# Fitting a nanobody to a bacterial arsenate reductase family protein

A surface that mixes charged, polar and oily groups poses an awkward problem, because a binder has to cover the oily parts while compensating the polar ones for the water they lose. The target here, a bacterial arsenate reductase family protein, offered such a site, spread across helices, loops and a strand.

Target sequence: MVIIYGVPQCQKTRRTKTLLEEHGIEYKFVNVKKQPINREELKKIVDQLGLQNVLNSKGPTFRKLGLKERNLDEEELFKWLLKEQGMINRPLIKNGDRYWVGFDEQGILNFIK

Starting nanobody: EVQLVESGGGLVQAGGSLRLSCAASGFTVSRFRMDWYRQAPGKQRVVVASIGFGGPIPYSNSVKGRFTISRDNAKNTVYLQMNSLKPEDTAVYYCAALMKDADTGYIRNYWGQGTQVTVSS

Computed backbone of the complex, before any changes:
Amino acid sequence: MVIIYGVPQCQKTRRTKTLLEEHGIEYKFVNVKKQPINREELKKIVDQLGLQNVLNSKGPTFRKLGLKERNLDEEELFKWLLKEQGMINRPLIKNGDRYWVGFDEQGILNFIK
Amino acid sequence: EVQLVESGGGLVQAGGSLRLSCAASGFTVSRFRMDWYRQAPGKQRVVVASIGFGGPIPYSNSVKGRFTISRDNAKNTVYLQMNSLKPEDTAVYYCAALMKDADTGYIRNYWGQGTQVTVSS
Repeated sequence: MVIIYGVPQCQKTRRTKTLLEEHGIEYKFVNVKKQPINREELKKIVDQLGLQNVLNSKGPTFRKLGLKERNLDEEELFKWLLKEQGMINRPLIKNGDRYWVGFDEQGILNFIK
Repeated sequence: EVQLVESGGGLVQAGGSLRLSCAASGFTVSRFRMDWYRQAPGKQRVVVASIGFGGPIPYSNSVKGRFTISRDNAKNTVYLQMNSLKPEDTAVYYCAALMKDADTGYIRNYWGQGTQVTVSS
């Protein structure tokens, strides 16, 4: 079962859903603002993908919180990411024990298959 | 500039072993998700092994028990140890790194050129 994590109004999330539907791929969507990823699973995601890939440092939430200017270490940034999961780059996709992040259509299809 | 160079491919008898290497430059392999993919003739590229910050990612069902991914941080190199090779393992094997493209801001795979593995019966 493929799982897409994100927020419903995100353009990249919508494009990812369309991509999977066009290829006949079954998926479940999880809204991270309503069903946050728990600390243990977020740690697994970051361990696989790297914090710099998972954390959207160019989005409005990151800028509003002033996190760039604070020179936070990775542990501190992880704690912020856990609290503010709107900062997770989209799409975040789970397939079995593996995770993918980023909007790259061929990359997503290669990852799922 | 990010570069990935695969080596170690070749012709091997069924039941044999090969060790593939992916030498990386322009980034530190231990800081990023790294994968081995393969592409058999006429097929799409598919992942066969993955390694992240925490080490090899367990419970991959592709080639389970026969392929082992590892890395040597001092050499900035990722390896794929392939044992008990079968003719159906014949493919071009690619190393990939999942990274943010500094120019576009999008996260994508960076690919090596690939190395051919041919398993004869």

Each design was made from the best one so far, called the reference, and compared with it. All structures and binding outcomes were computed from modelled interfaces, and none was measured. Residues are numbered sequentially along each chain, without an antibody numbering scheme.

## CDR1, CDR2 and the target's helical flank

The first design changed phenylalanine 53 to arginine in CDR2, the nanobody's second binding loop. Phe53 had rested against the target's Asp47, their backbones joined by a hydrogen bond. Predicted binding was reduced. The model found no reliable placement for the nanobody, so the cause was unclear, but a nearby acid was evidently not enough to make arginine suitable.

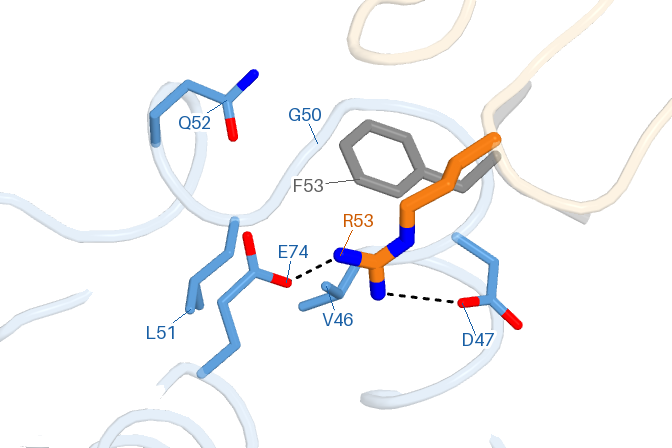
Phenylalanine 53 to arginine, with the old side chain in gray, the new one in orange and target residues, including Asp47, Gln52 and Glu74, in blue. These views use one predicted model apiece and draw its polar contacts as dashes; only those that persist from model to model count as bonds in the text.

In CDR1, the next substitution was arginine 33 to glutamine. Arg33 had touched the target's Leu49 and hydrogen-bonded to Gln48 and the Tyr99 backbone, while lying near the like charge of target Arg98. This design was predicted to bind more weakly, and its binding geometry was uncertain. Arginine's reach and hydrogen bonding may have outweighed any repulsion.

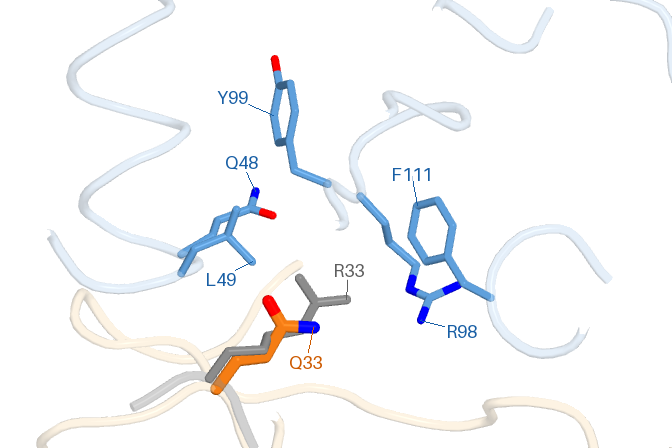
Arginine 33 to glutamine, beside the target's Gln48, Leu49, Arg98 and Tyr99.

Next door, phenylalanine 32 to glutamine replaced a ring that had lain against the target's Gln52. The modelled interface improved greatly, and this design became the reference. Gln32 only grazed target Gln52 and Asn53, and binder Arg31 lost its backbone hydrogen bond to Gln52, so the contacts did not explain the gain. An amide may simply have suited these polar surroundings better than an oily ring.

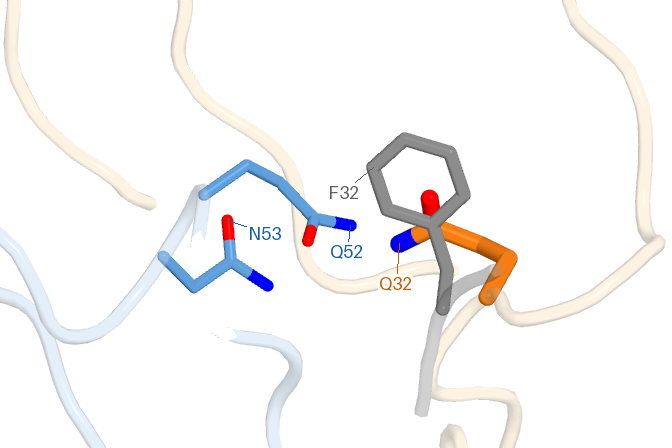
Phenylalanine 32 to glutamine, beside the target's Gln52 and Asn53.

Arginine 33 to phenylalanine was then paired with isoleucine 57 to threonine. In the reference, Arg33 met the target's Leu49 and Tyr99 backbone, and Ile57 leaned on target Gln48. Predicted binding fell sharply, with no dependable complex to inspect. A phenyl ring cannot reproduce arginine's side-chain hydrogen bonds, though the loss could not be assigned to either substitution alone.

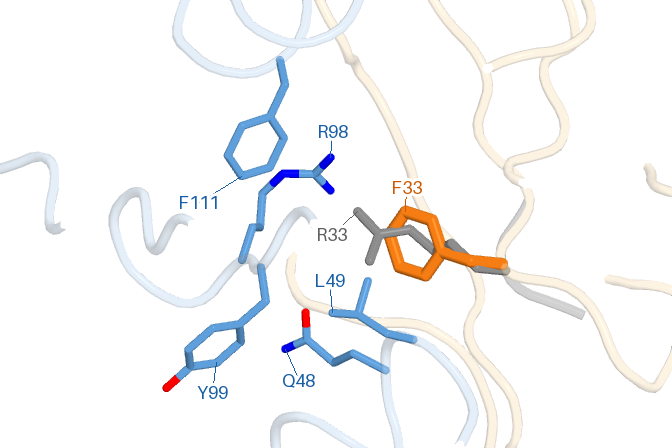
Arginine 33 to phenylalanine, laid onto the earlier design's pose near the target's Gln48, Leu49, Arg98 and Tyr99.

## Around the target's Arg98 and Trp100

The binder's Ser50 formed a hydrogen bond with target Arg98, and the following design changed serine 50 to aspartate. Predicted binding was essentially unchanged, so the reference stayed. Asp50 made a salt bridge to Arg98, but binder Asp35 lost its own bridge to that residue. One acid seemed to have taken over from another, with little net benefit.

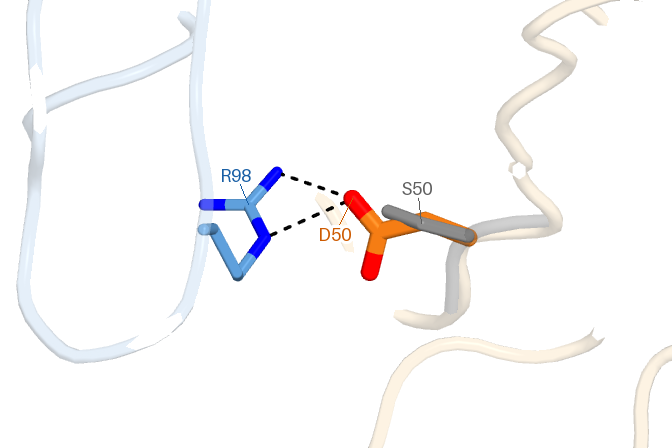
Serine 50 to aspartate, beside the target's Arg98.

Aspartate 35 to arginine reversed the charge of the binder residue that paired with target Arg98 in the reference. By the model, this design was far less likely to bind, and it had no convincing docked arrangement. Setting a long, positive side chain beside another arginine probably caused repulsion, crowding or both.

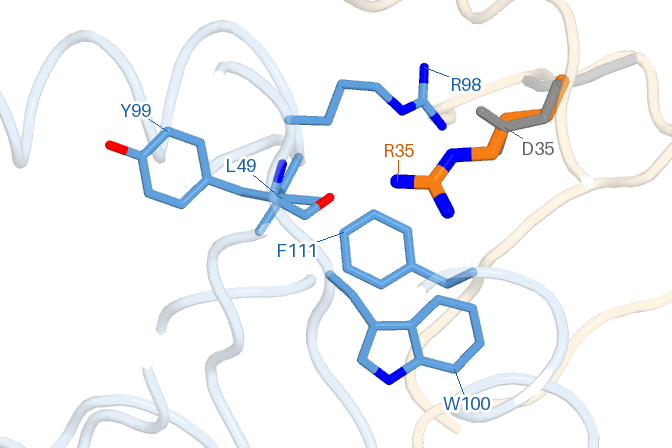
Aspartate 35 to arginine, laid onto the earlier design's pose near the target's Arg98, Tyr99 and Trp100.

In CDR3, asparagine 109 to valine altered a residue that lay against target Trp100 and made a backbone hydrogen bond to Asp104. The predicted effect was strongly negative. Val109 still touched Trp100 but lacked the hydrogen bond, while binder Ile107 and Arg108 parted from target Asn89 and Asp104, respectively. Binder Lys100 gained hydrogen bonds to target Gln52, Asn53 and Leu55, suggesting that the branched valine had shifted the loop into a less favorable position.

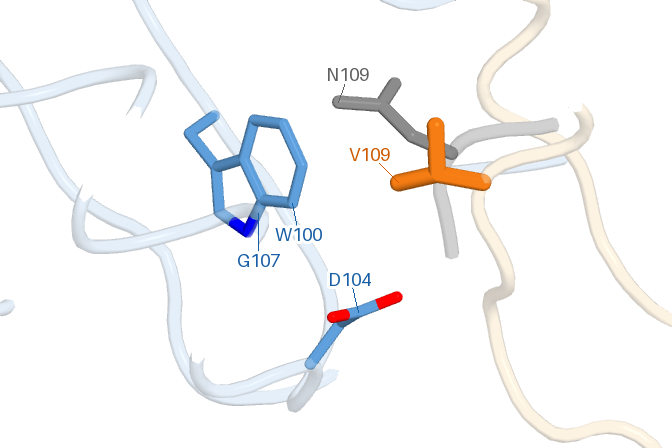
Asparagine 109 to valine, beside the target's Trp100, Asp104 and Gly107.

Leucine 98 to phenylalanine enlarged another CDR3 residue, which touched target Trp100 and hydrogen-bonded through its backbone to target Asn53. The modelled interface deteriorated badly. The ring reached the target's Leu49, Trp100 and Val101, but the backbone bond disappeared. Although hydrogen bonds formed elsewhere, binder Arg33, Tyr106 and Ile107 lost their respective contacts with target Leu49, Lys12 and Asn89. The extra bulk probably displaced its neighbors.

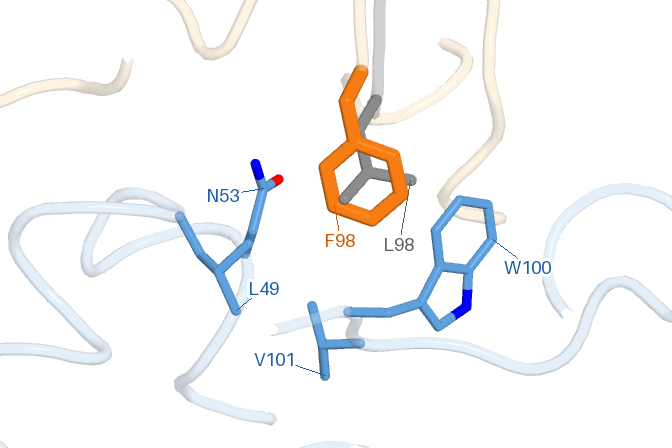
Leucine 98 to phenylalanine, among the target's Leu49, Asn53, Trp100 and Val101.

## CDR2 between helix and strand

Phenylalanine 53 to tyrosine added a hydroxyl to the binder ring beside target Asp47. The predicted effect was roughly neutral, and the substitution was not kept. Tyr53 preserved the Asp47 contacts, touched target Gly50 and hydrogen-bonded to target Glu74. That bond may only have repaid the cost of taking both groups away from water.

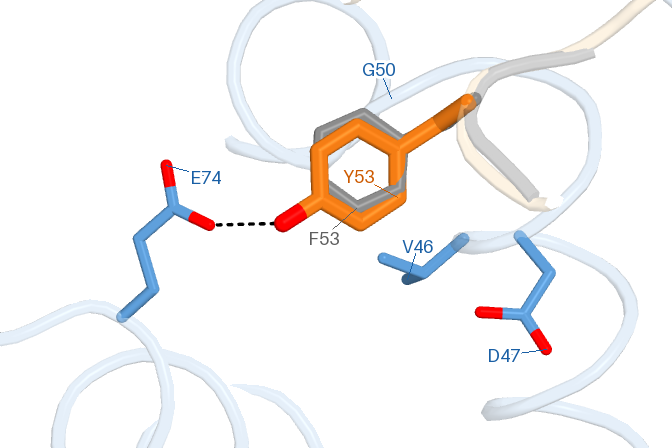
Phenylalanine 53 to tyrosine, beside the target's Asp47, Gly50 and Glu74.

Further along CDR2, isoleucine 57 to lysine changed the side chain resting on target Gln48. The design was predicted to bind much more weakly, and the model could not settle on a complex. The target's Lys44 and Arg98 lay nearby, so added positive charge may have been unwelcome, as may the loss of a compact hydrophobic group.

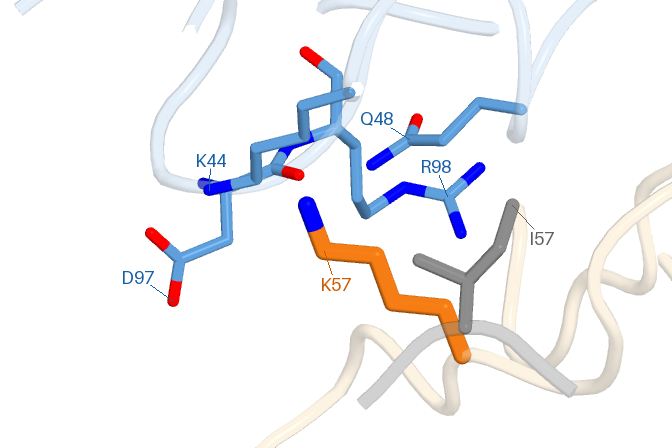
Isoleucine 57 to lysine, laid onto the earlier design's pose near the target's Lys44, Gln48, Asp97 and Arg98.

Another design combined serine 50 to tryptophan with leucine 98 to phenylalanine. The serine had bonded to target Arg98, and the leucine had met target Asn53 and Trp100. Predicted binding was greatly reduced, and no trustworthy contacts could be read. Crowding was plausible, but the phenylalanine had already done poorly alone, leaving the tryptophan's role unknown.

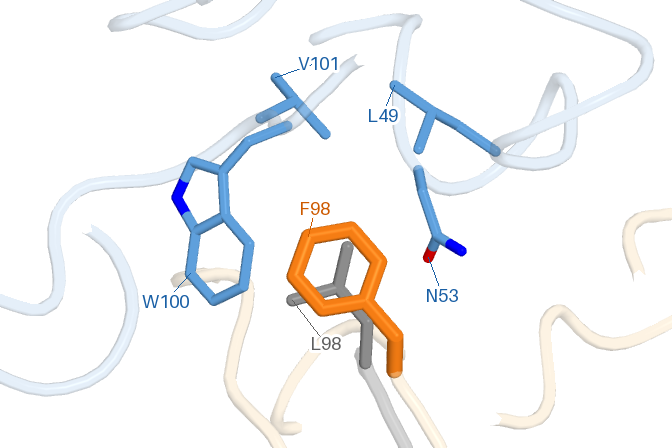
Leucine 98 to phenylalanine in the paired design, with the target's Leu49, Asn53, Trp100 and Val101.

Proline 58 to leucine changed a CDR2 residue that had made no consistent contact with the target. Predicted binding improved, and the design became the reference. Leu58 nestled against target Gln48, Asp97 and Arg98 and formed a backbone hydrogen bond to Arg98. Replacing proline frees a backbone NH and relaxes the chain, which may have allowed this fit.

The surroundings adjusted too. Binder Phe53 gained a backbone bond to target Gln48 and shifted its packing from Asp47 to Gln52, while binder Arg33 took over from Ile57 against Gln48. The salt bridge from binder Asp35 to target Arg98 vanished, so it was apparently dispensable here.

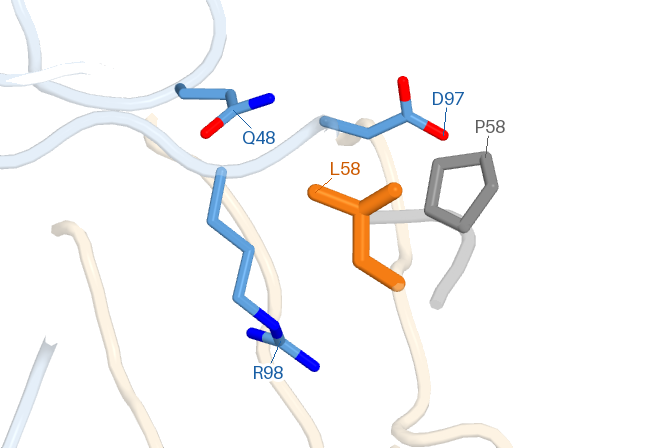
Proline 58 to leucine, beside the target's Gln48, Asp97 and Arg98.

Glycine 55 to glutamate added a side chain where CDR2 only brushed target Asp47. The model rated this design far less likely to bind. Glu55 hardly engaged Asp47 either, and binder Phe53 lost its backbone bond to target Gln48. The turn may have needed glycine's conformational freedom, and repulsion between the acids could also have contributed.

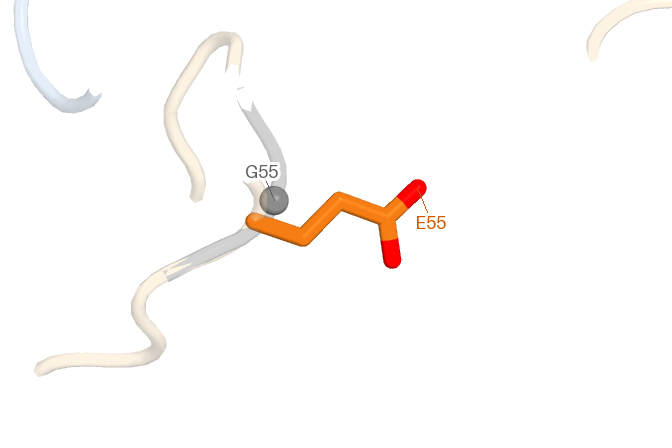
Glycine 55 to glutamate, with no target residue close enough to be drawn.

## Across the three binding loops

Phenylalanine 53 to valine came together with tyrosine 106 to glutamate. Phe53 had touched target Gly50 and Gln52 and bonded to the backbones of Asp47 and Gln48, while Tyr106 in CDR3 had lain against target Lys12. The pair was predicted to bind more tightly and was carried forward as the reference.

Val53 kept the backbone bonds and the Gly50 contact, and Glu106 formed a salt bridge with Lys12. Binder Gln32 also gained a hydrogen bond to target Asn53, and binder Arg33 no longer sat close to target Arg98. Better charge matching was a plausible explanation, but neither substitution was tested alone.

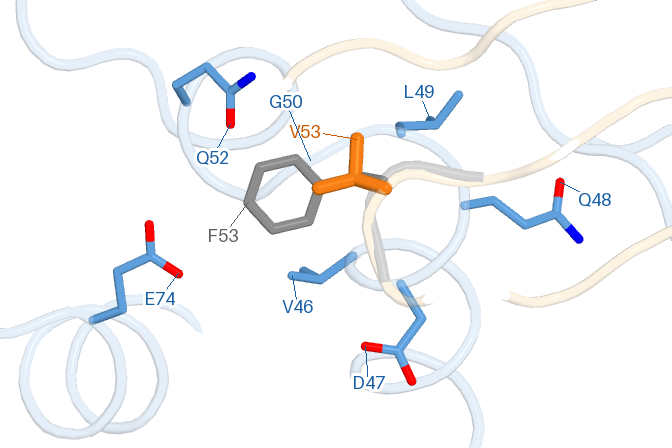
Phenylalanine 53 to valine, beside the target's Asp47, Gln48, Gly50 and Gln52.

Glutamine 32 to asparagine shortened the CDR1 amide that now bonded to target Asn53. Predicted binding stayed about the same, and glutamine was retained. Asn32 made only glancing contact with Asn53, suggesting that a modest polar side chain mattered more than that particular hydrogen bond.

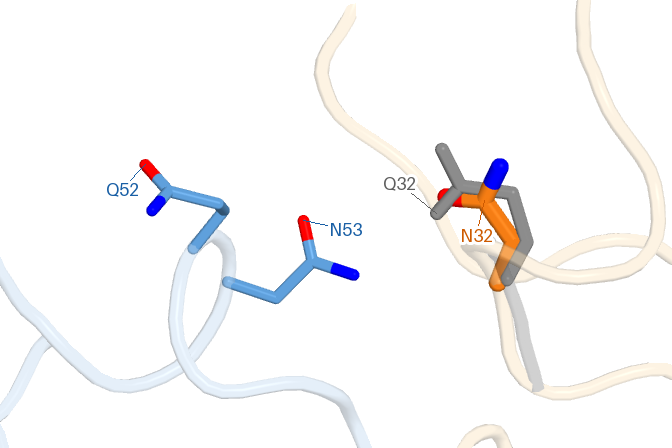
Glutamine 32 to asparagine, beside the target's Gln52 and Asn53.

Serine 50 to glutamate was combined with arginine 108 to tyrosine. Ser50 had hydrogen-bonded to target Arg98, and Arg108 had rested on target Asp104. The modelled interface deteriorated sharply. Glu50 made a salt bridge with Arg98, but Tyr108 scarcely reached Asp104, and binder Gln32 and Leu58 lost their hydrogen bonds to the target. New bonds from CDR3 to target Leu55 and Lys58 did not compensate. Either disturbing Arg98 or removing a positive charge near Asp104 could have been responsible.

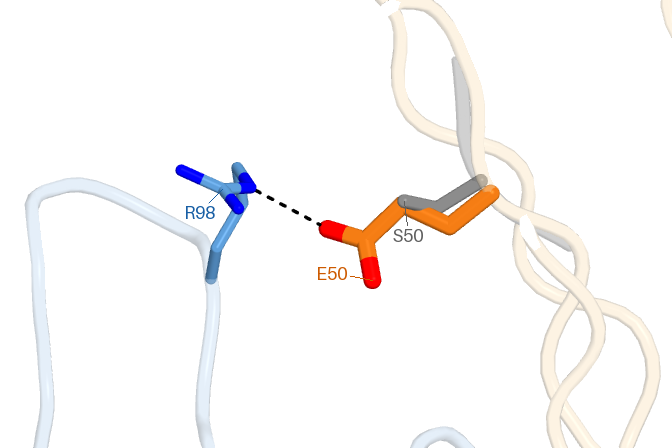
Serine 50 to glutamate, beside the target's Arg98.

## The whole interface

The best design of the series carried phenylalanine 32 to glutamine, phenylalanine 53 to valine, proline 58 to leucine and tyrosine 106 to glutamate. It was predicted to bind far more tightly than the start, with a confidently modelled interface.

Final nanobody: EVQLVESGGGLVQAGGSLRLSCAASGFTVSRQRMDWYRQAPGKQRVVVASIGVGGPILYSNSVKGRFTISRDNAKNTVYLQMNSLKPEDTAVYYCAALMKDADTGEIRNYWGQGTQVTVSS

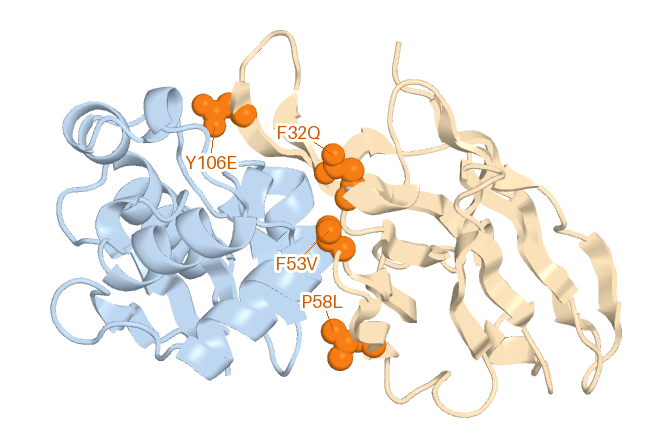
The final complex, with the target in pale blue, the binder in pale orange and the side chains that differ from the start as orange spheres.

Along the target's helical flank, the predictions favored backbone hydrogen bonds from binder positions 53 and 54 to the Asp47 and Gln48 region, with an uncharged side chain at 53 and glycine at 55. In CDR1, they favored a polar amide at 32 and an arginine at 33 that reached the target's Tyr99 backbone.

At the strand, the preferred binder had Leu58 and a small Ser50 against target Arg98, with Leu98 and Asn109 against target Trp100. Its Ile107 covered target Val101 and Gly102, and its Arg108 lay on target Asp104. An acid at binder position 106 faced target Lys12, although its separate contribution remained untested.

The predictions argued against positive charge at binder positions 35, 53 and 57, phenylalanine at 32 or 98, and valine at 109. Above all, they favored side chains that fitted while preserving the backbone hydrogen bonds of CDR2 and CDR3, since extra contacts often came at the expense of existing ones.